# Tuning a nanobody against a YdhG-like domain-containing protein

Target, a YdhG-like domain-containing protein (possibly a single domain of it): MAKKDKVNAGFTDEEKLAMAERAKELASIRKKVSKPNLEDSEKEVLLKFSEMGEPDRTIATNLHALIKEIDARLTPRTWYGMPAYEKNGSVLLFFQERRKFKTRYATVGFSGKANLDNGTIWPNAFAVVEWNYEVCKRLKELITIAIS

Starting nanobody: QVQLVETGGGLVQPGGSLRLSCTASGFAIRYQFMNWVRQAPGKGLEWLSGINGVLDIKYYADSVKGRFTISRDNAKNTLYLQMNSLQPDDTAVYFCAKAAFYTPDLSKVLANLDYWGQGTQVTVSS

Backbone model:
């Protein structure tokens, strides 16, 4: 991810914003004396959904429902300003809406904690243009493997 | 196993009201796109109303807008349809149904319903 252009200091504007969002998230965590309320972290994610444009709001909300159907123990929270889902305190997967990095698709991405290893090369990020039955079926299969 | 059980149907006079209930088991309705559909005698299926559980957004067909109200009690895992100002052409079997996923294109909802209740009869007779 390193840039060599001294004028830009090595980060895009989108990357700088994501880092600023993460810093606020970490500061909020450090200020809490008691453990976070699961309902509060989910509400933050649902707020992000409501702020999204279509079709990404539909994709994000269907992804959320699918994850809860597969394993309700996965904890939703914001991560670099994006919806993310944690297993055992670590982000397992995240949803990146297309306007965040100016792409023509949304992304469902998996961290190294996802149980997706297959030989010496495997996919860990998926472009999603719209939600339909095929997307739902494929993501259900993929997420089920990832959390196993 | 997934089950949906409707109750609350019956005979009512024109202008009357009924409240239908649909209790789900085997899944939580909290995050689901839950719907009401009816089938009048000798007719096809008509989608009436749905609720996007994630965002708590409610939708209504034009034929029932203003007269019917969808609601739910997530603690009881139960979906409701309050039906007011009932008329004879509301006579039908009413079904509760779970969609496979949420879609904002309501014209496609009927093809997307993967679990159905057995239905409850509503009869409006003058």
């Amino acid at each position: 991810m390193a840039k060599k252009d001294k004028v830009n200091a090595g980060f895009t504007d989108e990357e700088k914003l994501a880092m600023a969002e993460r810093a606020k998230e970490l500061a909020s965590i450090r200020k809490k004396v008691s453990k976070p309320n699961l309902e509060d972290s989910e509400k933050e994610v649902l707020l992000k959904f409501s702020e999204m444009g279509e079709p990404d709001r539909t994709i994000a909300t269907n992804l959320h429902a699918l994850i809860k159907e597969i394993d309700a123990r996965l904890t939703p929270r914001t991560w670099y300003g994006m919806p993310a889902y944690e297993k055992n305190g670590s982000v397992l997967l995240f949803f990146q809406e297309r306007r965040k990095f100016k792409t023509r698709y949304a992304t469902v991405g998996f961290s190294g904690k996802a149980n997706l290893d297959n030989g010496t090369i495997w996919p860990n990020a998926f472009a999603v243009v719209e939600w339909n039955y095929e997307v739902c079926k494929r993501l259900k299969e993929l997420i089920t493997i990832a959390i196993s | 196993q997934v089950q949906l059980v409707e109750t609350g149907g019956g005979l009512v006079q024109p202008g009357g009201s009924l409240r239908l209930s649909c209790t789900a088991s085997g899944f939580a309705i909290r995050y689901q796109f839950m719907n009401w559909v009816r089938q009048a005698p000798g007719k096809g299926l008509e989608w009436l109303s749905g609720i996007n559980g994630v965002l708590d957004i409610k939708y209504y067909a034009d034929s029932v807008k203003g007269r019917f109200t969808i609601s739910r009690d997530n603690a009881k895992n139960t979906l409701y349809l309050q039906m007011n100002s009932l008329q004879p052409d509301d006579t039908a079997v009413y079904f509760c149904a779970k969609a496979a996923f949420y879609t904002p294109d309501l014209s496609k909802v009927l093809a997307n319903l993967d679990y159905w209740g057995q239905g409850t009869q509503v009869t409006v007779s003058s």

The site is mostly helical. In the nanobody's first binding loop, CDR1, Tyr31 hydrogen-bonds to target Glu42 and lies against His64, Ala65 and Lys68. In CDR2, Val54 meets target Phe49, Thr61 and Ala65, while Leu55 meets Arg57 and Thr61. In CDR3, Phe101 rests on target Trp131, Asn132 and Tyr133. Binder Tyr102 and Pro104 touch target Thr58, and Tyr102 makes a backbone hydrogen bond with target Asn62.

All structures and outcomes here are computed from models of the interface rather than measured. Numbering is sequential along each chain, not by an antibody scheme. Mutations are always in the binder, and each variant is built on and compared with the reference, the best design so far.

## 1. Q32Y and A111Y

Is binding preserved with Q32Y and A111Y?

Prediction: No, it is greatly reduced. Binder Gln32 only grazes target Ala65, and Ala111 has no steady contact. With tyrosines at both, the model cannot place the nanobody reliably. Excess bulk is a possible cause, and neither mutation is kept.

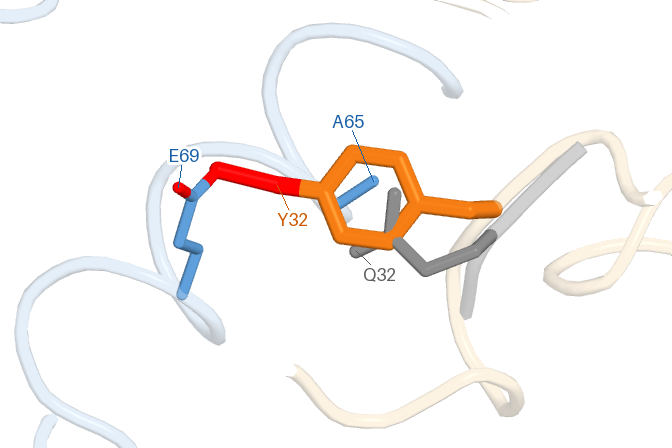
Q32Y beside target Ala65 and Glu69, with the old side chain gray, the new one orange and target residues blue. Throughout, dashed lines are the polar contacts of just the one model drawn; a bond that most other predictions lack is treated as absent in the text.

## 2. I29L and V109I

Do I29L and V109I make this a weaker binder?

Prediction: Not weaker, just about equivalent. Both swaps preserve hydrophobic character, and neither position steadily touches the target before or after. The starting design remains the reference.

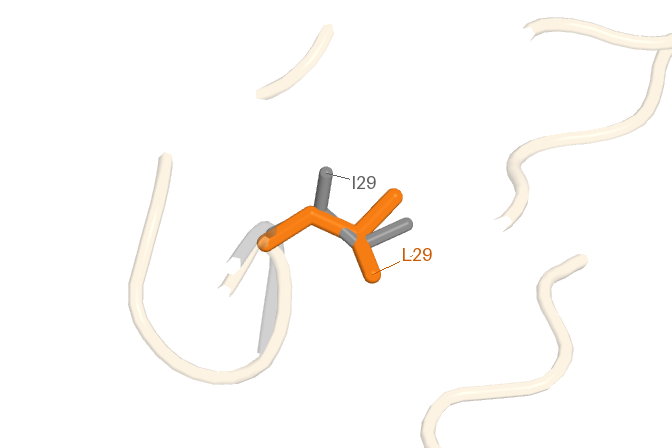
I29L, with no target residue close enough to draw.

## 3. Y31T and L55F

Which direction does binding move with Y31T and L55F?

Prediction: Sharply downward. Threonine is probably too short to replace Tyr31's hydrogen bond to target Glu42, while phenylalanine may crowd Leu55's place against target Arg57 and Thr61. No dependable pose emerges to test either idea, and both mutations are dropped.

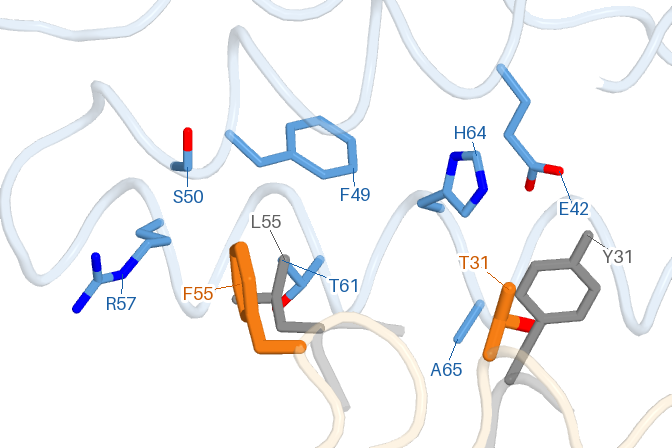
Y31T and L55F among target Glu42, Phe49, Arg57, Thr61 and His64.

## 4. Y31H, Q32L and F101T

Would a variant with Y31H, Q32L and F101T bind better or worse than the reference?

Prediction: Far worse. The aromatic side chains facing target Glu42 and Trp131 both shrink, and the one near target Ala65 loses its polarity. Reduced packing is plausible, but the new contacts are uncertain. The reference stands.

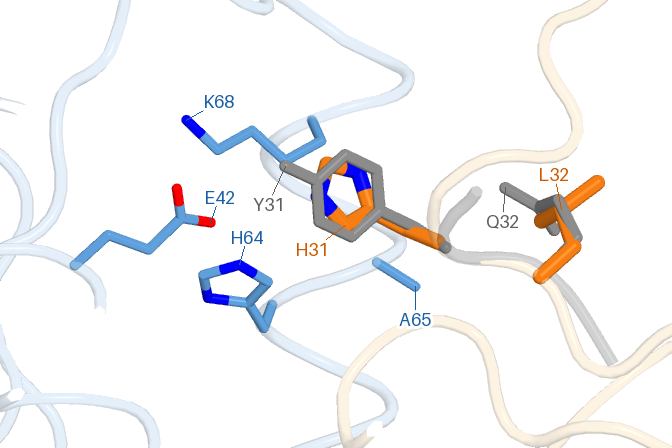
Y31H and Q32L near target Glu42, His64, Ala65 and Lys68.

## 5. A28L and N112L

Do A28L and N112L help or harm binding?

Prediction: They help, and both are carried forward. Binder Asn112 has no steady contact, whereas Leu112 settles against target Tyr133, as binder Ala100 now does too. Position 28 makes no steady contact either way. Hydrophobic packing on the tyrosine ring may explain the gain, though neither mutation is tested alone.

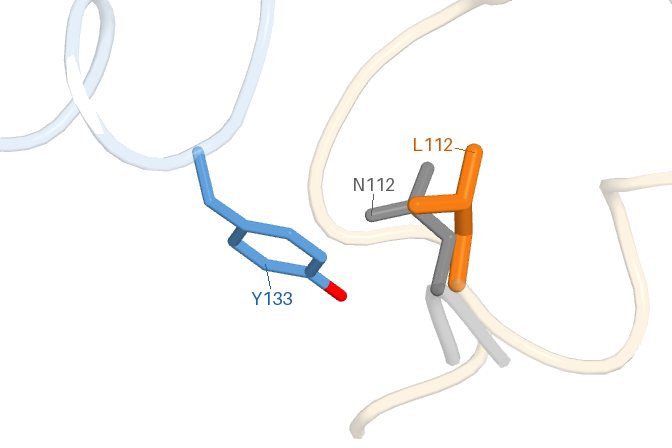
N112L beside target Tyr133.

## 6. V54I and L112E

Do V54I and L112E improve or worsen binding?

Prediction: They worsen it. Ile54 keeps valine's contacts and adds target His64, but binder Leu55 loses a contact it has in the reference, with target Phe49. Glu112 still meets target Tyr133, although a charged group probably suits that ring less than leucine does. Neither is kept.

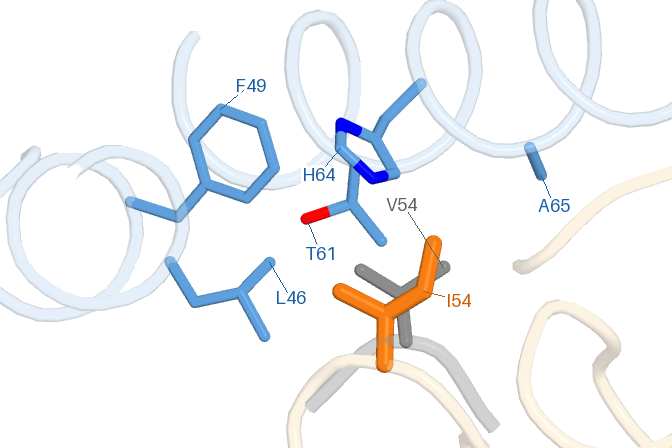
V54I among target Leu46, Phe49, Thr61, His64 and Ala65.

## 7. Q32H and A111L

Is binding preserved with Q32H and A111L?

Prediction: No, it falls steeply. Gln32 brushes target Ala65 and Glu69, and His32 only Glu69. Binder position 111 skims target Tyr133 before and after. These small differences do not explain so large a loss. The reference is unchanged.

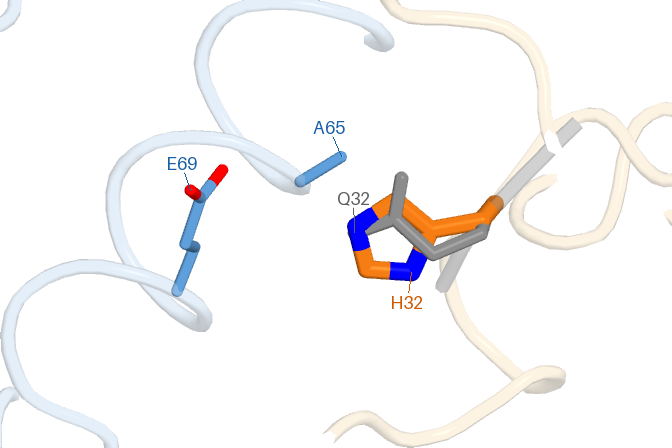
Q32H near target Ala65 and Glu69.

## 8. Y31G and F101N

Might Y31G and F101N make the nanobody a weaker binder?

Prediction: Yes, much weaker. Glycine removes the side chain spanning target Glu42, His64, Ala65 and Lys68, and asparagine replaces the ring against target Trp131 with a small polar group. Losing both surfaces may be why no convincing complex forms. The pair is discarded.

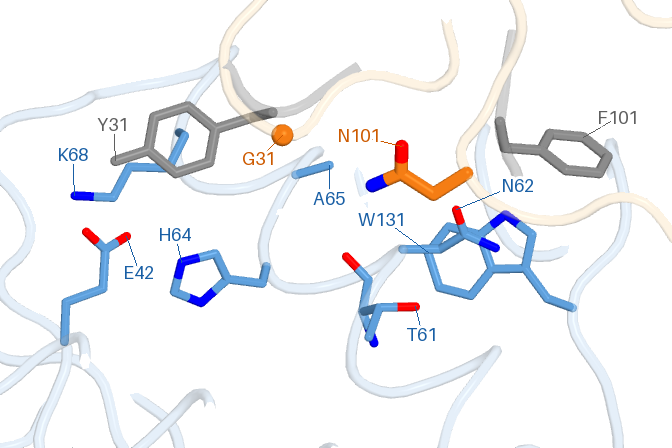
Y31G and F101N overlaid on the reference pose, near target Glu42, His64, Lys68 and Trp131.

## 9. V54T and L112N

Which way does binding move with V54T and L112N?

Prediction: Far downward. Thr54 retains target Phe49 and Thr61 but loses Ala65. Asn112 trades leucine's packing on target Tyr133 for a hydrogen bond. Polar groups pay a price for leaving water, which that bond may not repay. The reference holds.

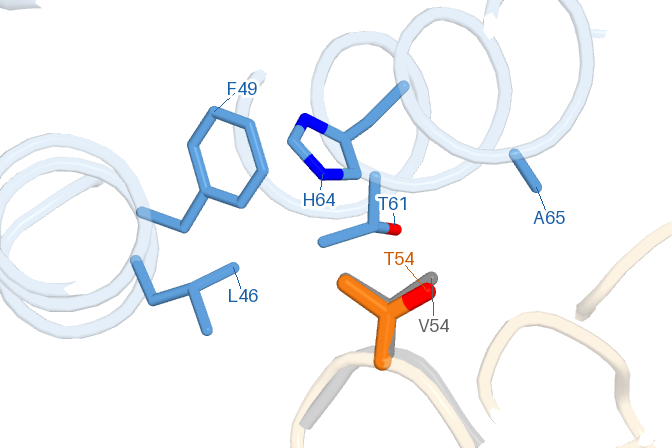
V54T among target Leu46, Phe49, Thr61, His64 and Ala65.

## 10. I29F and A111S

Would a variant with I29F and A111S bind better or worse?

Prediction: Better, and it becomes the reference. Phe29, like isoleucine, has no steady target contact, and Ser111, like alanine, only grazes target Tyr133. However, binder Leu28 now leans on target Lys68. The benefit may therefore be indirect, perhaps through a shift in loop shape.

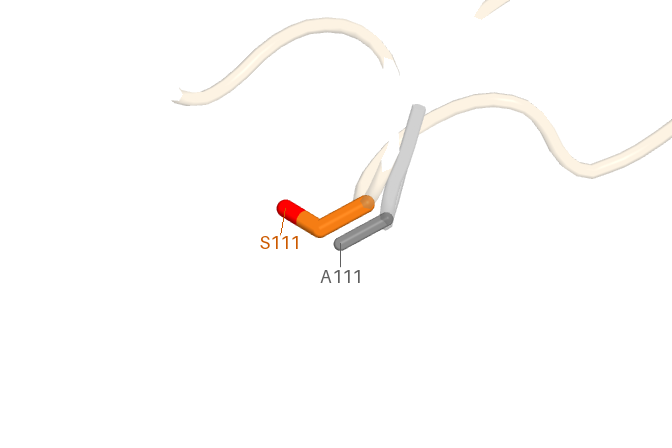
A111S, with no target residue close enough to draw.

## 11. V54W and F101L

Put plainly, do V54W and F101L help or harm binding?

Prediction: They harm it severely. Val54 sits against target Phe49, Thr61 and His64, where tryptophan may not fit. Leu101 stays hydrophobic but lacks the flat ring that meets target Trp131 and Tyr133. The variant's placement is unresolved, and it is set aside.

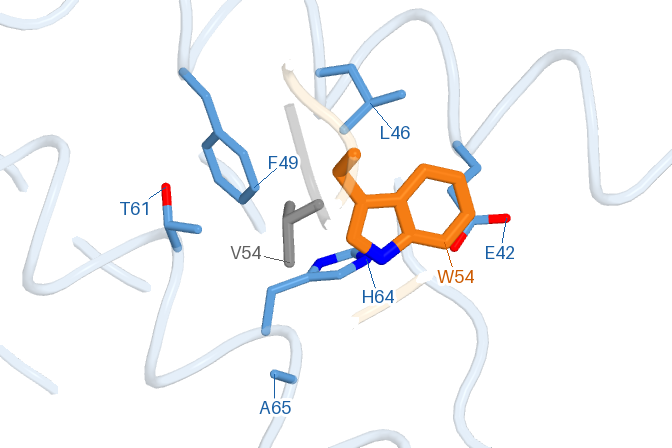
V54W among target Glu42, Leu46, Phe49, Thr61 and His64.

## 12. L28Y, Y31H and F101S

Do L28Y, Y31H and F101S improve or worsen binding?

Prediction: They worsen it greatly. In the reference, Leu28 and Tyr31 share target Lys68, and Phe101 covers the target's Trp131 patch. Shrinking both aromatic residues plausibly costs packing, but without a trustworthy pose the cause stays open. None is retained.

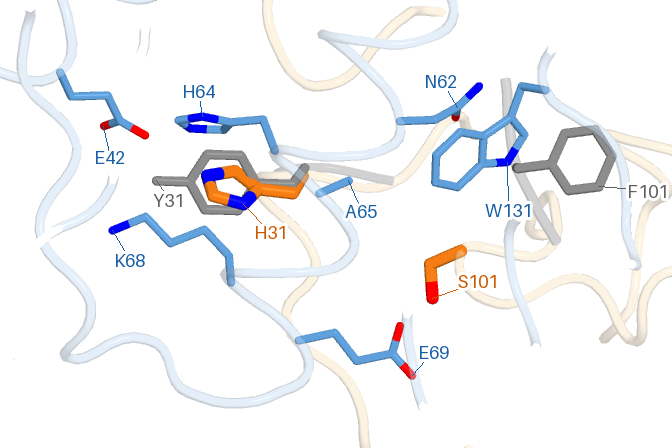
Y31H and F101S overlaid on the reference pose, near target Glu42, His64, Lys68 and Trp131.

## 13. L55H, F101V and P104N

Is binding preserved with L55H, F101V and P104N?

Prediction: No, it is much reduced. Polar residues replace Leu55, against target Phe49 and Arg57, and Pro104, against target Thr58. Valine offers the target's Trp131 patch less surface than phenylalanine. Lost hydrophobic contact is a reasonable guess, though no reliable arrangement is found. The reference stays.

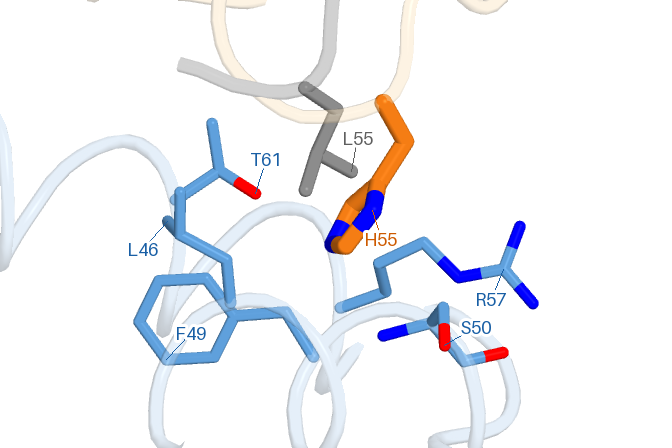
L55H near target Leu46, Phe49, Ser50, Arg57 and Thr61.

## 14. L28W, V54T and L55V

Do L28W, V54T and L55V weaken binding?

Prediction: Yes, they weaken it. Where Leu28 rests against target Lys68, Trp28 hydrogen-bonds to that residue's backbone and reaches target Ala72. Thr54 keeps valine's partners, while Val55 keeps target Phe49 and exchanges Arg57 for Thr61. A smaller, more polar CDR2 surface may outweigh the new bond. All three are dropped.

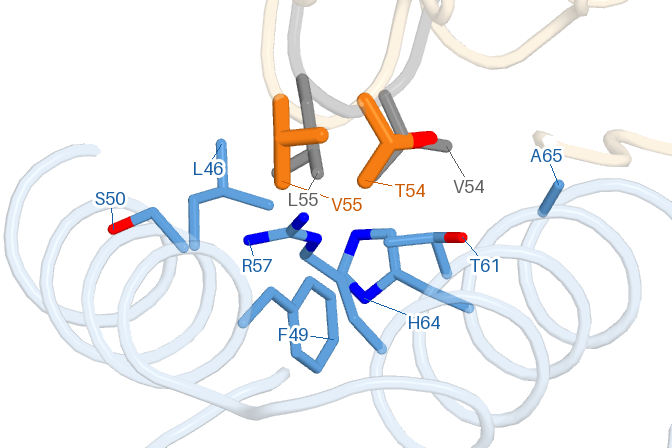
V54T and L55V near target Phe49, Arg57, Thr61 and His64.

## 15. L55I and P104N

Which direction does binding move with L55I and P104N?

Prediction: It stays roughly flat. Ile55, hydrophobic and the same size as leucine, retains target Phe49 and Arg57 and adds Thr61. Asn104 touches target Glu54 in place of proline's partner, Thr58. The pair is tolerated but not adopted.

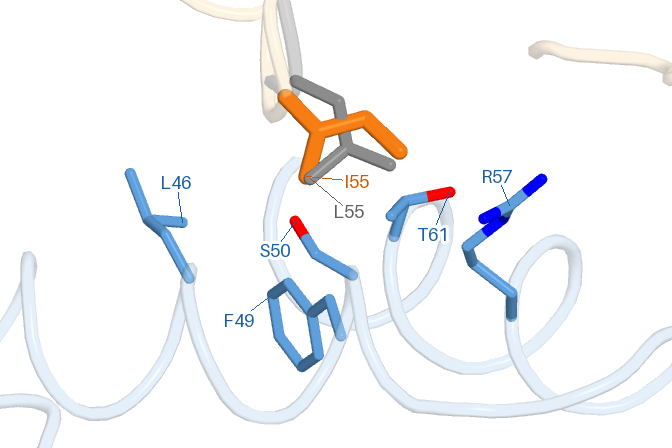
L55I near target Leu46, Phe49, Ser50, Arg57 and Thr61.

## 16. Y31H and V54I

Would a variant with Y31H and V54I bind better or worse?

Prediction: Worse, so the reference remains. His31 keeps only target Lys68, losing tyrosine's hydrogen bond to Glu42 and its packing there and on His64 and Ala65. Ile54 adds target Ala65, and binder Leu55 gains target Thr61, but these apparently cannot offset histidine's shorter reach.

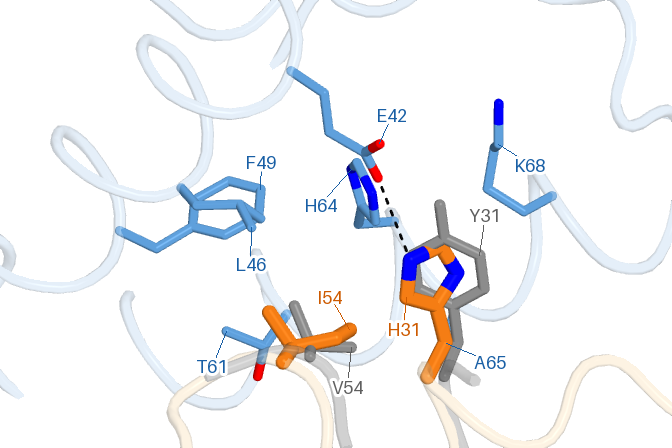
Y31H and V54I among target Glu42, Phe49, His64, Ala65 and Lys68.

## 17. L28M, Q32A and N52Q

Do L28M, Q32A and N52Q help or harm binding?

Prediction: They help, and all three are kept. Asn52 scarcely reaches target Thr61, whereas the longer Gln52 hydrogen-bonds to it. Binder Val54 gains target Ala65, and binder Leu55 gains target Thr61. Met28 trades leucine's packing on target Lys68 for light touches there and at Glu69 and Ala72. Position 32 has no steady contact before or after. A better-seated CDR2 is a plausible explanation, though no mutation is isolated.

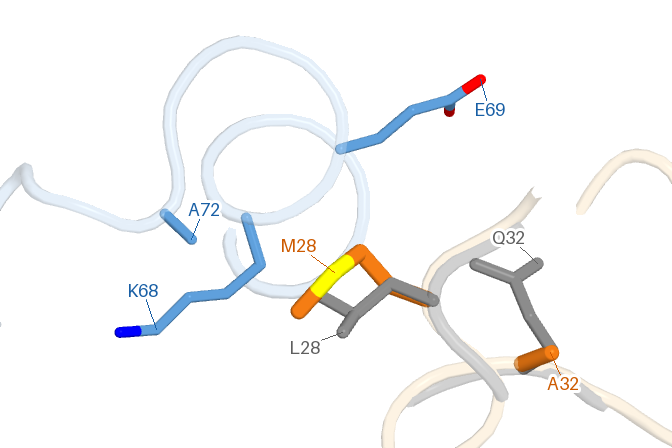
L28M and Q32A near target Lys68, Glu69 and Ala72.

## What this target wants from a binder

Variant 17 is the best design overall, with a confidently modelled interface and far better predicted binding than the start. It carries A28M, I29F, Q32A, N52Q, A111S and N112L.

Final nanobody: QVQLVETGGGLVQPGGSLRLSCTASGFMFRYAFMNWVRQAPGKGLEWLSGIQGVLDIKYYADSVKGRFTISRDNAKNTLYLQMNSLQPDDTAVYFCAKAAFYTPDLSKVLSLLDYWGQGTQVTVSS

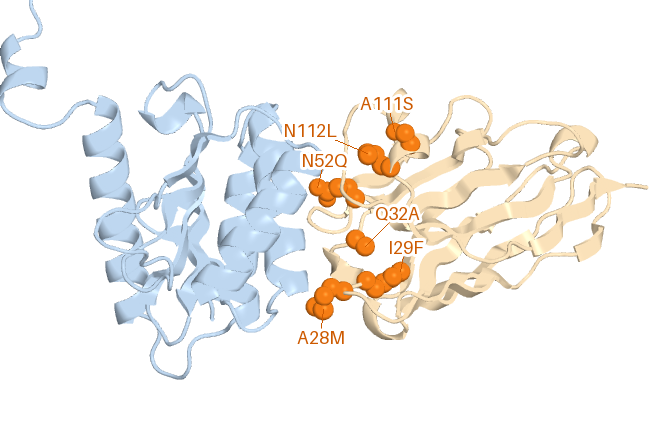
The whole final complex, with the target pale blue, the binder pale orange and side chains that differ from the start as orange spheres.

The predictions favor two aromatic anchors on the binder: Tyr31, hydrogen-bonded to target Glu42 and lying across His64, Ala65 and Lys68, and Phe101, against target Trp131, Asn132, Tyr133 and Cys136. Hydrophobic binder residues Leu112 and Ala100 add cover for target Tyr133.

In CDR2, they favor compact, nonpolar valine at 54 and leucine or isoleucine at 55, around target Phe49 and Thr61, with Gln52 supplying a hydrogen bond to that threonine. Binder Tyr102 keeps its contacts with target Thr58 and Asn62 but is never varied, while position 104 appears to tolerate asparagine.

The predictions argue against shrinking either anchor, enlarging binder position 54, making 54 or 112 polar, or placing bulky residues at 32 and 111. Because every variant combines mutations, these preferences are inferences from recurring patterns. An added contact or hydrogen bond does not ensure better predicted binding when packing elsewhere is given up.